Researcher: The target is a UspA domain-containing protein from a Candidatus Melainabacteria bacterium: MNVLLAISDRLFGDAIVRFAANHKWDAGTEFKLITVVAALQRQPGHSDEDKKIFFDEEMKLADRQLSQLKSVLMKALPDAYITYEVLVGSPSHEILECAKNWPAQFILLGSHGREGLEKMLLGSVSHYVACHAPCSFSIVRVANSDVLDFELQEEDIPVEMRTLG

The starting design is a 77-residue minibinder: MEKDFKIVAKVSKVGGKPVIDVYIYPKDADPEKTDPLITYEYYDGVLDATPPHPTGLPEEIVDAAFELMDELLKENQ

A model of the two together, with the target as the first chain:
Amino acid sequence: MNVLLAISDRLFGDAIVRFAANHKWDAGTEFKLITVVAALQRQPGHSDEDKKIFFDEEMKLADRQLSQLKSVLMKALPDAYITYEVLVGSPSHEILECAKNWPAQFILLGSHGREGLEKMLLGSVSHYVACHAPCSFSIVRVANSDVLDFELQEEDIPVEMRTLG
Amino acid sequence: MEKDFKIVAKVSKVGGKPVIDVYIYPKDADPEKTDPLITYEYYDGVLDATPPHPTGLPEEIVDAAFELMDELLKENQ
């Protein structure tokens, strides 16, 4: 079975991996962790150099997170084959394309840990996957305490990106 | 569109917590003889979907199913 762990928000990574680590999987199950970084695109008022710096930093952070999450999952599931990949593009589109082409038999996503199903589907990625997924999926509520405890909560967004424009 | 599909719900409990199952069928399908196009299940912070969502199911029907699940969850907490 091919299981796709789609880390649509870096703050969800630990919760998604913990959920996968505590789930019972058939022998020979393969896991692929993905994160989608937005494609570099022209924006009025921002220099191309500044946009490239931000994109490069996002790629490095995504790669580092996925590498760390893979290591955690390997320790919990020592017999599993686990890979990861940073994709570039529209998050919802790239997640579903990956699920179709790998192929995935199961998609695992996170959502904000607010009360109610409506809150779980507020994210455009979660909603799009729920409507268009080519396979079975689970959307896991991420508790606020998990989000606050994740080391990336003080976000690595470069200061220069916040002052541009 | 809702008139082309039917939505069936079931509420149960596991460990004192509600389980909400919602099934989407073609409008004229007999649920006793036909598998659903998709099943959504909510339990304890996890939303599951099985079997895979078929291409072409309108977002409005999926949204209606989720609104029903949310209503039933609130009524049974």

Where do they meet?

Modeller: The binder's fourth strand pairs with the target strand running from Phe137 to Arg141. The binder's helix lies against the target's helical residues Leu117, Leu121, His127 and Cys131. All structures and outcomes here are model predictions, with no binding measurements behind them. Each trial is compared with the template, meaning the best design so far.

Researcher: The first trial changes the binder's aspartate 48 to asparagine. In the fourth strand, Asp48 hydrogen-bonds to the target's Ser138. What happens?

Modeller: Predicted binding is about the same, so the template stays. Asn48 keeps the bond, which apparently needs no negative charge.

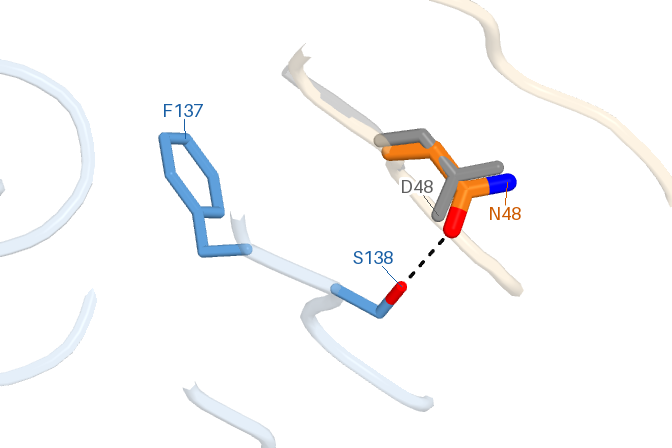
Aspartate 48 to asparagine beside the target's Phe137 and Ser138, with the old side chain gray, the new orange and target residues blue. Each close-up shows one of several predicted models, with close polar atoms joined by dashes; the discussion ignores those that don't recur across predictions.

Researcher: What about alanine 49 to glycine, next along the strand? Ala49 rests against the target's Phe137 and makes backbone hydrogen bonds with it and Ser136.

Modeller: That is a predicted gain, and it becomes the template. Gly49 keeps only the backbone bond with Phe137. Space may be tight here, so removing the methyl group could let the chains settle together.

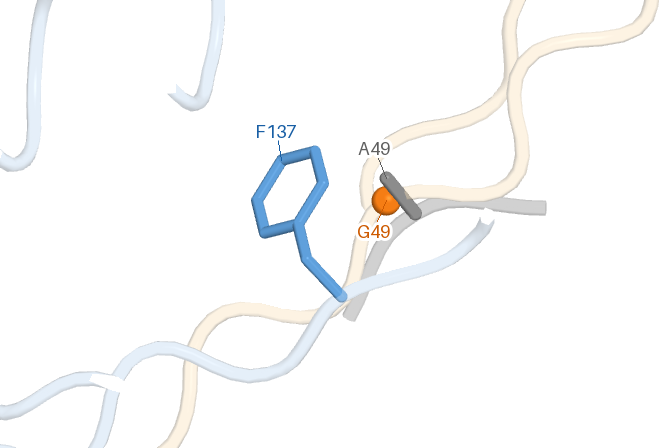
Alanine 49 to glycine, with the target's Phe137.

Researcher: Two helix changes come together: glutamate 59 to arginine and aspartate 70 to glutamate. Glu59 touches the target's His127 and Cys131, and Asp70 its Lys119.

Modeller: The pair is less likely to bind, by the model, and is dropped. The binder shifts, Arg59 retains only His127, and Glu70 touches the target's Glu118 as well as Lys119. Either the charge reversal at 59 or a longer acid near Glu118 could be responsible.

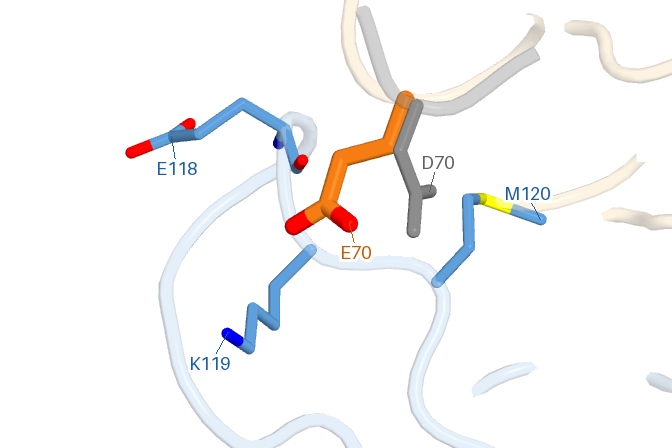
Aspartate 70 to glutamate, with the target's Glu118, Lys119 and Met120.

Researcher: And proline 51 to methionine? Pro51 sits in the loop after the fourth strand, against the target's Cys135.

Modeller: It is predicted to boost binding and joins the template. Met51 touches Ala133 as well as Cys135, and its backbone hydrogen-bonds to Ser136. Methionine offers a longer nonpolar side chain and the backbone NH that proline lacks, which may outweigh a lost bond from the binder's Tyr40 to the target's Ala130.

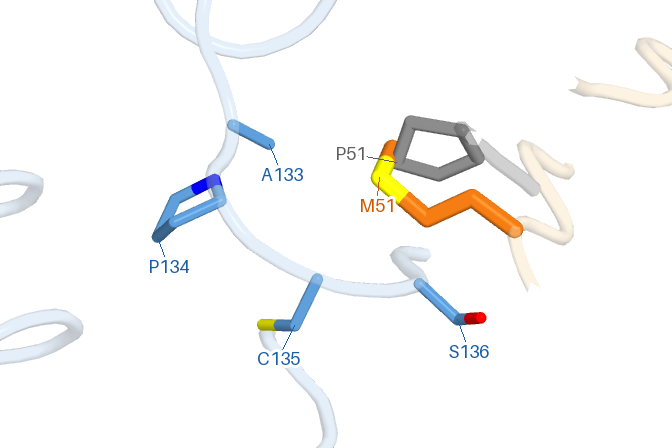
Proline 51 to methionine, with the target's Ala133, Pro134, Cys135 and Ser136.

Researcher: In the third strand, Tyr40 now leans on the target's Phe137. How does tyrosine 40 to methionine fare?

Modeller: The result is a predicted loss, so tyrosine stays. Met40 finds no lasting contact with the target, and the binder moves. A rigid aromatic ring probably supports Phe137 better than a flexible chain does.

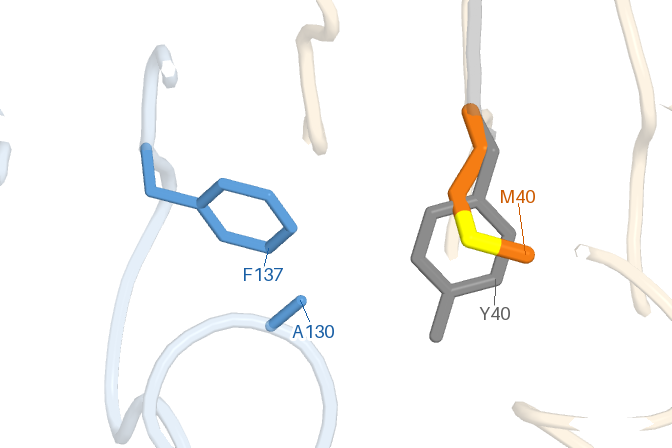
Tyrosine 40 to methionine, with the target's Ala130 and Phe137.

Researcher: Aspartate 48 to asparagine returns, together with histidine 53 to glutamate. Asp48 bonds to the target's Ser138, while His53, in the loop, has no consistent target contact in this template.

Modeller: This design is more likely to bind, by the model, and both changes carry forward. Asn48 keeps the bond and Glu53 has no consistent contact either, so the contacts do not explain the gain. Asn48 alone made little difference earlier, which hints at Glu53, but that was on a different template.

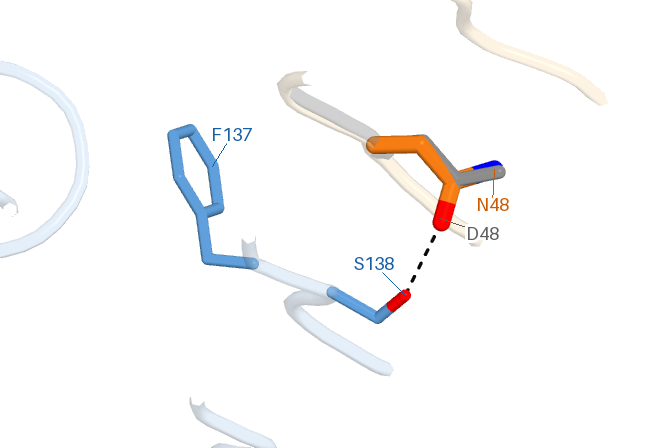
Aspartate 48 to asparagine, with the target's Phe137 and Ser138.

Researcher: What does glycine 49 to phenylalanine do? Gly49 pairs with the backbone of the target's Phe137.

Modeller: It is predicted to diminish binding sharply and is discarded. The model cannot place the binder with any certainty. Most likely the ring has no room where the strands meet.

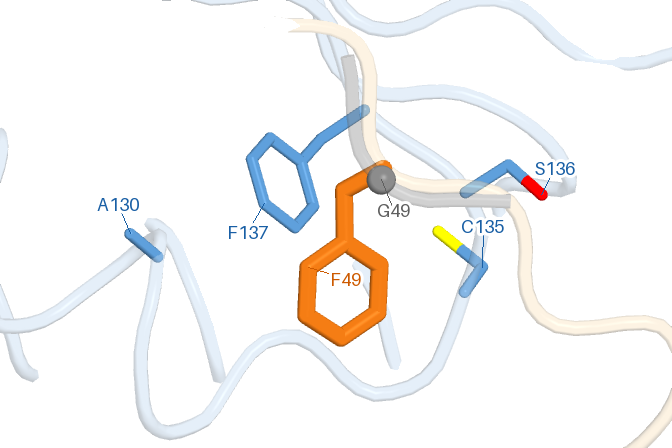
Glycine 49 to phenylalanine, overlaid on the template's pose, with the target's Ala130, Cys135, Ser136 and Phe137.

Researcher: Next are tyrosine 42 to proline and proline 54 to lysine. Tyr42, in the third strand, lies against the target's Leu117 and Met120, and Pro54, in the loop, against its Pro134.

Modeller: Together they bring a large predicted loss, and neither is kept. No reliable arrangement of the complex emerges. Proline could disrupt the strand while removing an aromatic contact, and lysine could loosen the loop, but their effects cannot be separated.

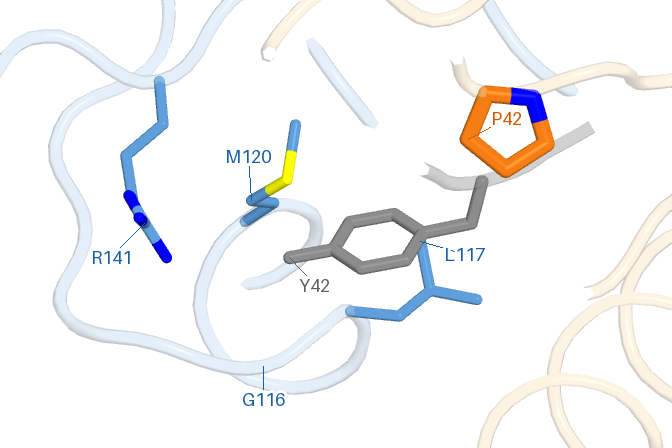
Tyrosine 42 to proline, overlaid on the template's pose, with the target's Gly116, Leu117, Met120 and Arg141.

Researcher: Suppose only that loop position, the neighbour of the target's Pro134, changes: proline 54 to leucine.

Modeller: The design is far less likely to bind, by the model, so Pro54 remains. Leu54 still touches Pro134, so the contacts leave this unexplained. Proline's ring may hold the loop in shape, a job neither leucine nor lysine could do.

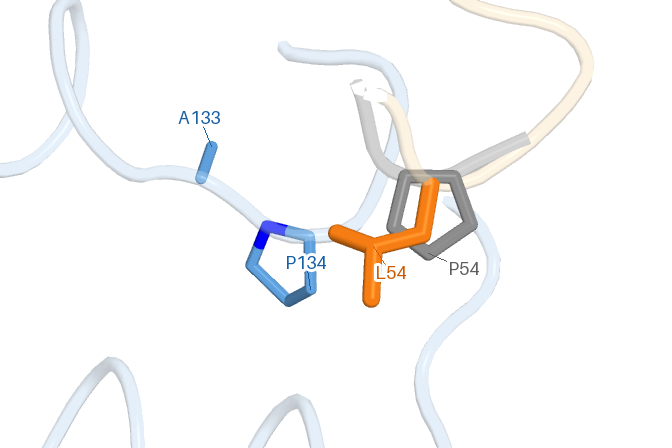
Proline 54 to leucine, with the target's Ala133 and Pro134.

Researcher: In the helix, Leu73 only grazes the target's Leu117. What about leucine 73 to valine?

Modeller: Predicted binding falls steeply, and the template stands. The binder slides, leaving Val73 just brushing Leu121. The binder's Tyr42 loses Leu117 and Met120, and its Val46 loses Val140, though new contacts form with the target's Leu121 and Leu122. Valine is shorter and less suited to helices, so it may unsettle the side chains that form the interface.

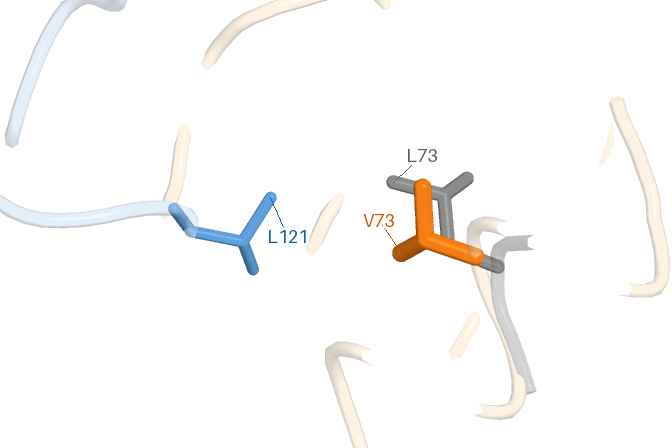
Leucine 73 to valine, with the old binder overlaid on the new pose and the target's Leu121.

Researcher: Now take leucine 47 to glutamine with lysine 74 to arginine. Leu47, in the fourth strand, nestles among the target's Leu117, Leu121, Phe137 and Ile139. Lys74, in the helix, forms a salt bridge with its Glu118.

Modeller: The predicted loss is large, and both are left behind. Gln47 keeps the backbone bond with Ile139 but trades those nonpolar contacts for Met120, while Arg74 makes no stable target contact. A polar amide probably suits that oily cluster poorly, although the missing salt bridge may also count.

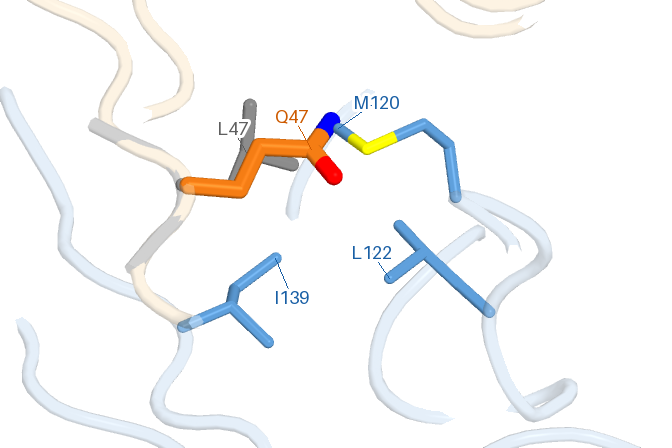
Leucine 47 to glutamine, with the old binder overlaid on the new pose and the target's Met120, Leu122 and Ile139.

Researcher: How about methionine 51 to tryptophan? Met51 currently touches the target's Cys135 and Phe137 and bonds to Ser136 through its backbone.

Modeller: That is predicted to diminish binding greatly, so methionine stays. Trp51 holds on to Cys135 and the backbone bond but loses Phe137. A slender, flexible chain seems to reach where a broad, rigid ring cannot.

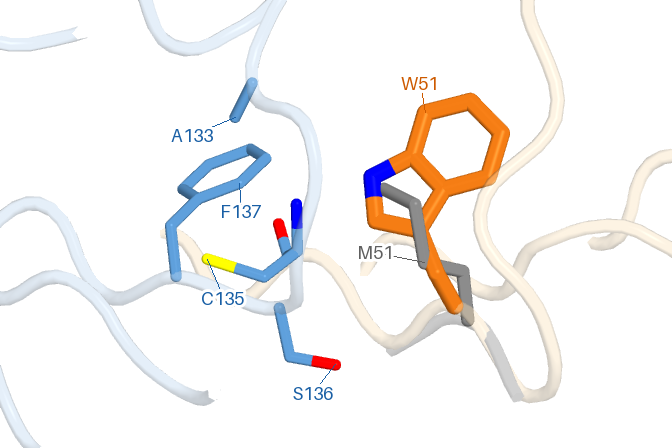
Methionine 51 to tryptophan, with the old binder overlaid on the new pose and the target's Ala133, Cys135, Ser136 and Phe137.

Researcher: And valine 14 to glutamate? Val14, in the first strand, has no regular contact with the target.

Modeller: The model sees essentially no difference, and the template is unchanged. Glu14 also stays clear of the target, which is presumably why its charge is tolerated.

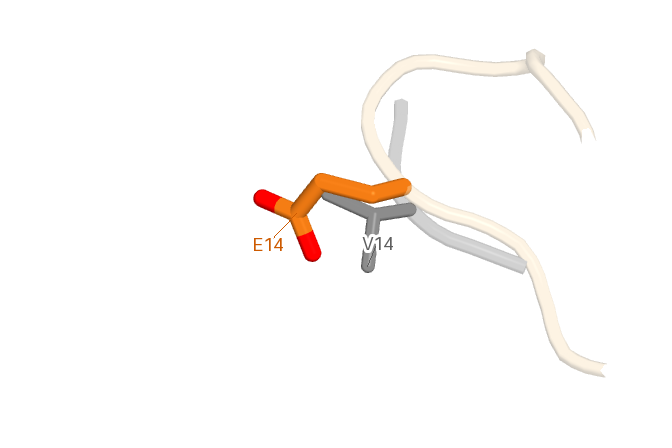
Valine 14 to glutamate, with no target residue near enough to draw.

Researcher: In the helix, aspartate 63 to asparagine comes with methionine 69 to tryptophan. Asp63 hydrogen-bonds to the target's His127, and Met69 rests on its Leu117.

Modeller: By the model, this pair is much less likely to bind, and it is set aside. Asn63 keeps its bond, but Trp69 meets Met120 instead of Leu117. The binder moves, and its Tyr42 and Leu47 lose Leu117 too. Tryptophan's bulk may pry that cluster apart, though removing the charge at 63 could contribute.

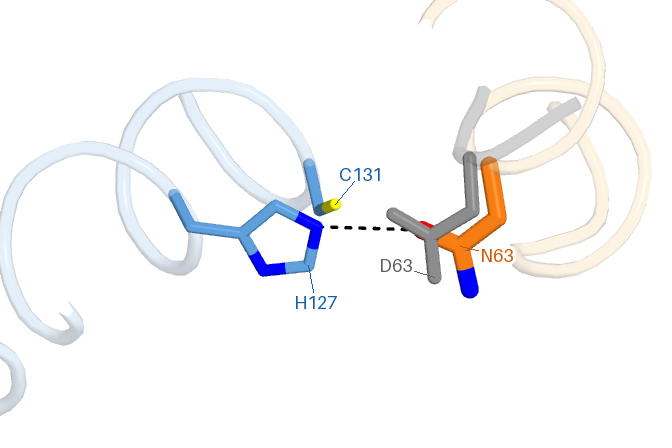
Aspartate 63 to asparagine, with the old binder overlaid on the new pose and the target's His127 and Cys131.

Researcher: What follows from glutamate 59 to aspartate? Glu59 lies against the target's His127 and Cys131.

Modeller: There is no clear predicted gain or loss, so Glu59 stays. The shorter Asp59 gives up those contacts and hydrogen-bonds to the target's His132, apparently an even exchange.

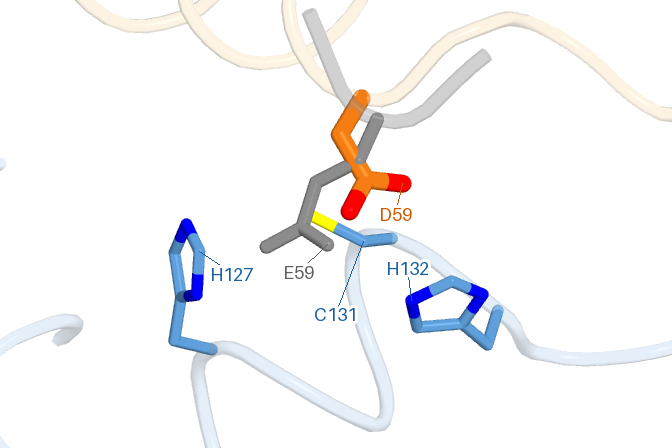
Glutamate 59 to aspartate, with the target's His127, Cys131 and His132.

Researcher: And glycine 49 to arginine, where the binder's backbone pairs with the target's Phe137?

Modeller: A large predicted loss keeps glycine in place. The model finds no convincing way to seat the binder. With phenylalanine faring similarly and glycine beating alanine, size looks like the common cause.

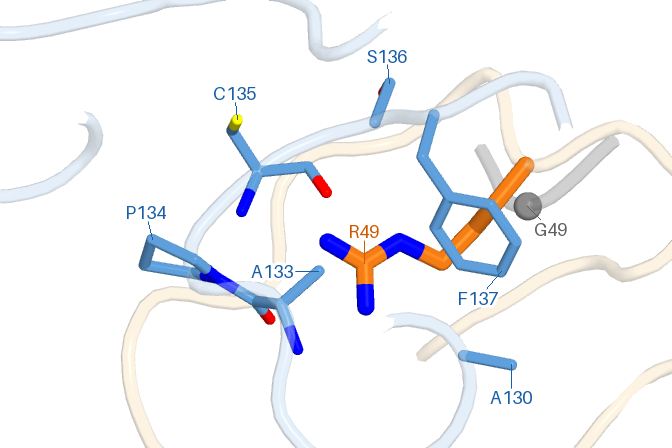
Glycine 49 to arginine, overlaid on the template's pose, with the target's Ala130 and Ala133 through Phe137.

Researcher: Consider glycine 45 to lysine with glutamate 59 to leucine. Gly45, in the loop before the fourth strand, shares a backbone hydrogen bond with the target's Arg141. Glu59 touches its His127 and Cys131.

Modeller: These are predicted to diminish binding markedly, and neither is adopted. Both positions keep their contacts, yet the binder shifts and its Val46 loses the target's Val140. Lysine might strain a turn that suits glycine or repel Arg141, and leucine removes an acid near the target's histidines. Either could matter.

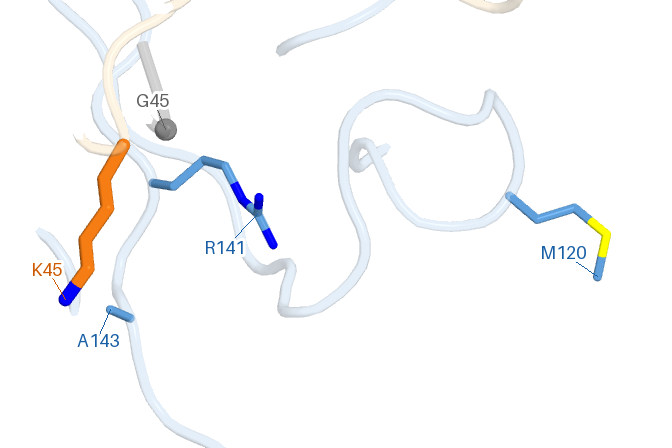
Glycine 45 to lysine, with the target's Met120, Arg141 and Ala143.

Researcher: Which design comes out best overall?

Modeller: The one combining aspartate 48 to asparagine, alanine 49 to glycine, proline 51 to methionine and histidine 53 to glutamate. By the model, it is far more likely to bind than the starting design, and its interface is predicted with confidence: MEKDFKIVAKVSKVGGKPVIDVYIYPKDADPEKTDPLITYEYYDGVLNGTMPEPTGLPEEIVDAAFELMDELLKENQ

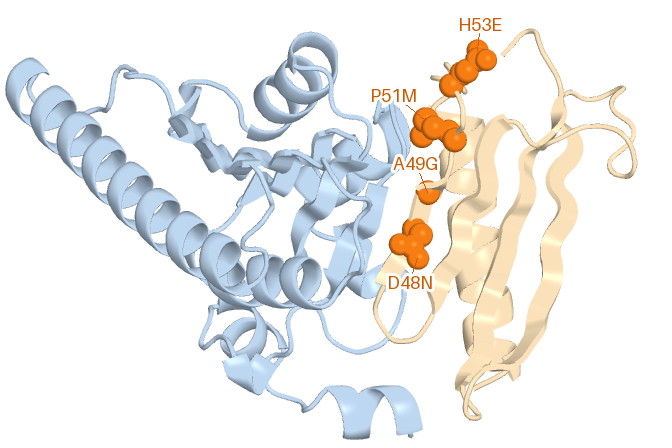
The final complex, with the target pale blue, the binder pale orange and the side chains that differ from the start as orange spheres.

Researcher: So what does this target want from a binder?

Modeller: The predictions favor close strand pairing, with binder positions 45, 47 and 49 bonding to the backbone of the target's Arg141, Ile139 and Phe137. Position 49 does best as glycine, while 48 accepts aspartate or asparagine opposite Ser138. In the following loop, they favor flexible methionine at 51 and proline at 54.

Around the target's Leu117, Leu121 and Phe137, the favored design has nonpolar and aromatic side chains: Tyr40, Tyr42, Leu47, Phe66 and Met69, with Leu73 at the edge. Its polar rim has an acid at 59, Asp63 against the target's His127 and Lys74 against its Glu118, although the last two are never changed alone.

The predictions argue against bulk at 49, tryptophan at 51, methionine at 40, leucine at 54 and valine at 73. Less certainly, since they come in paired changes, they also disfavor proline at 42, lysine at 45, a polar side chain at 47, tryptophan at 69 and removing the acid at 59.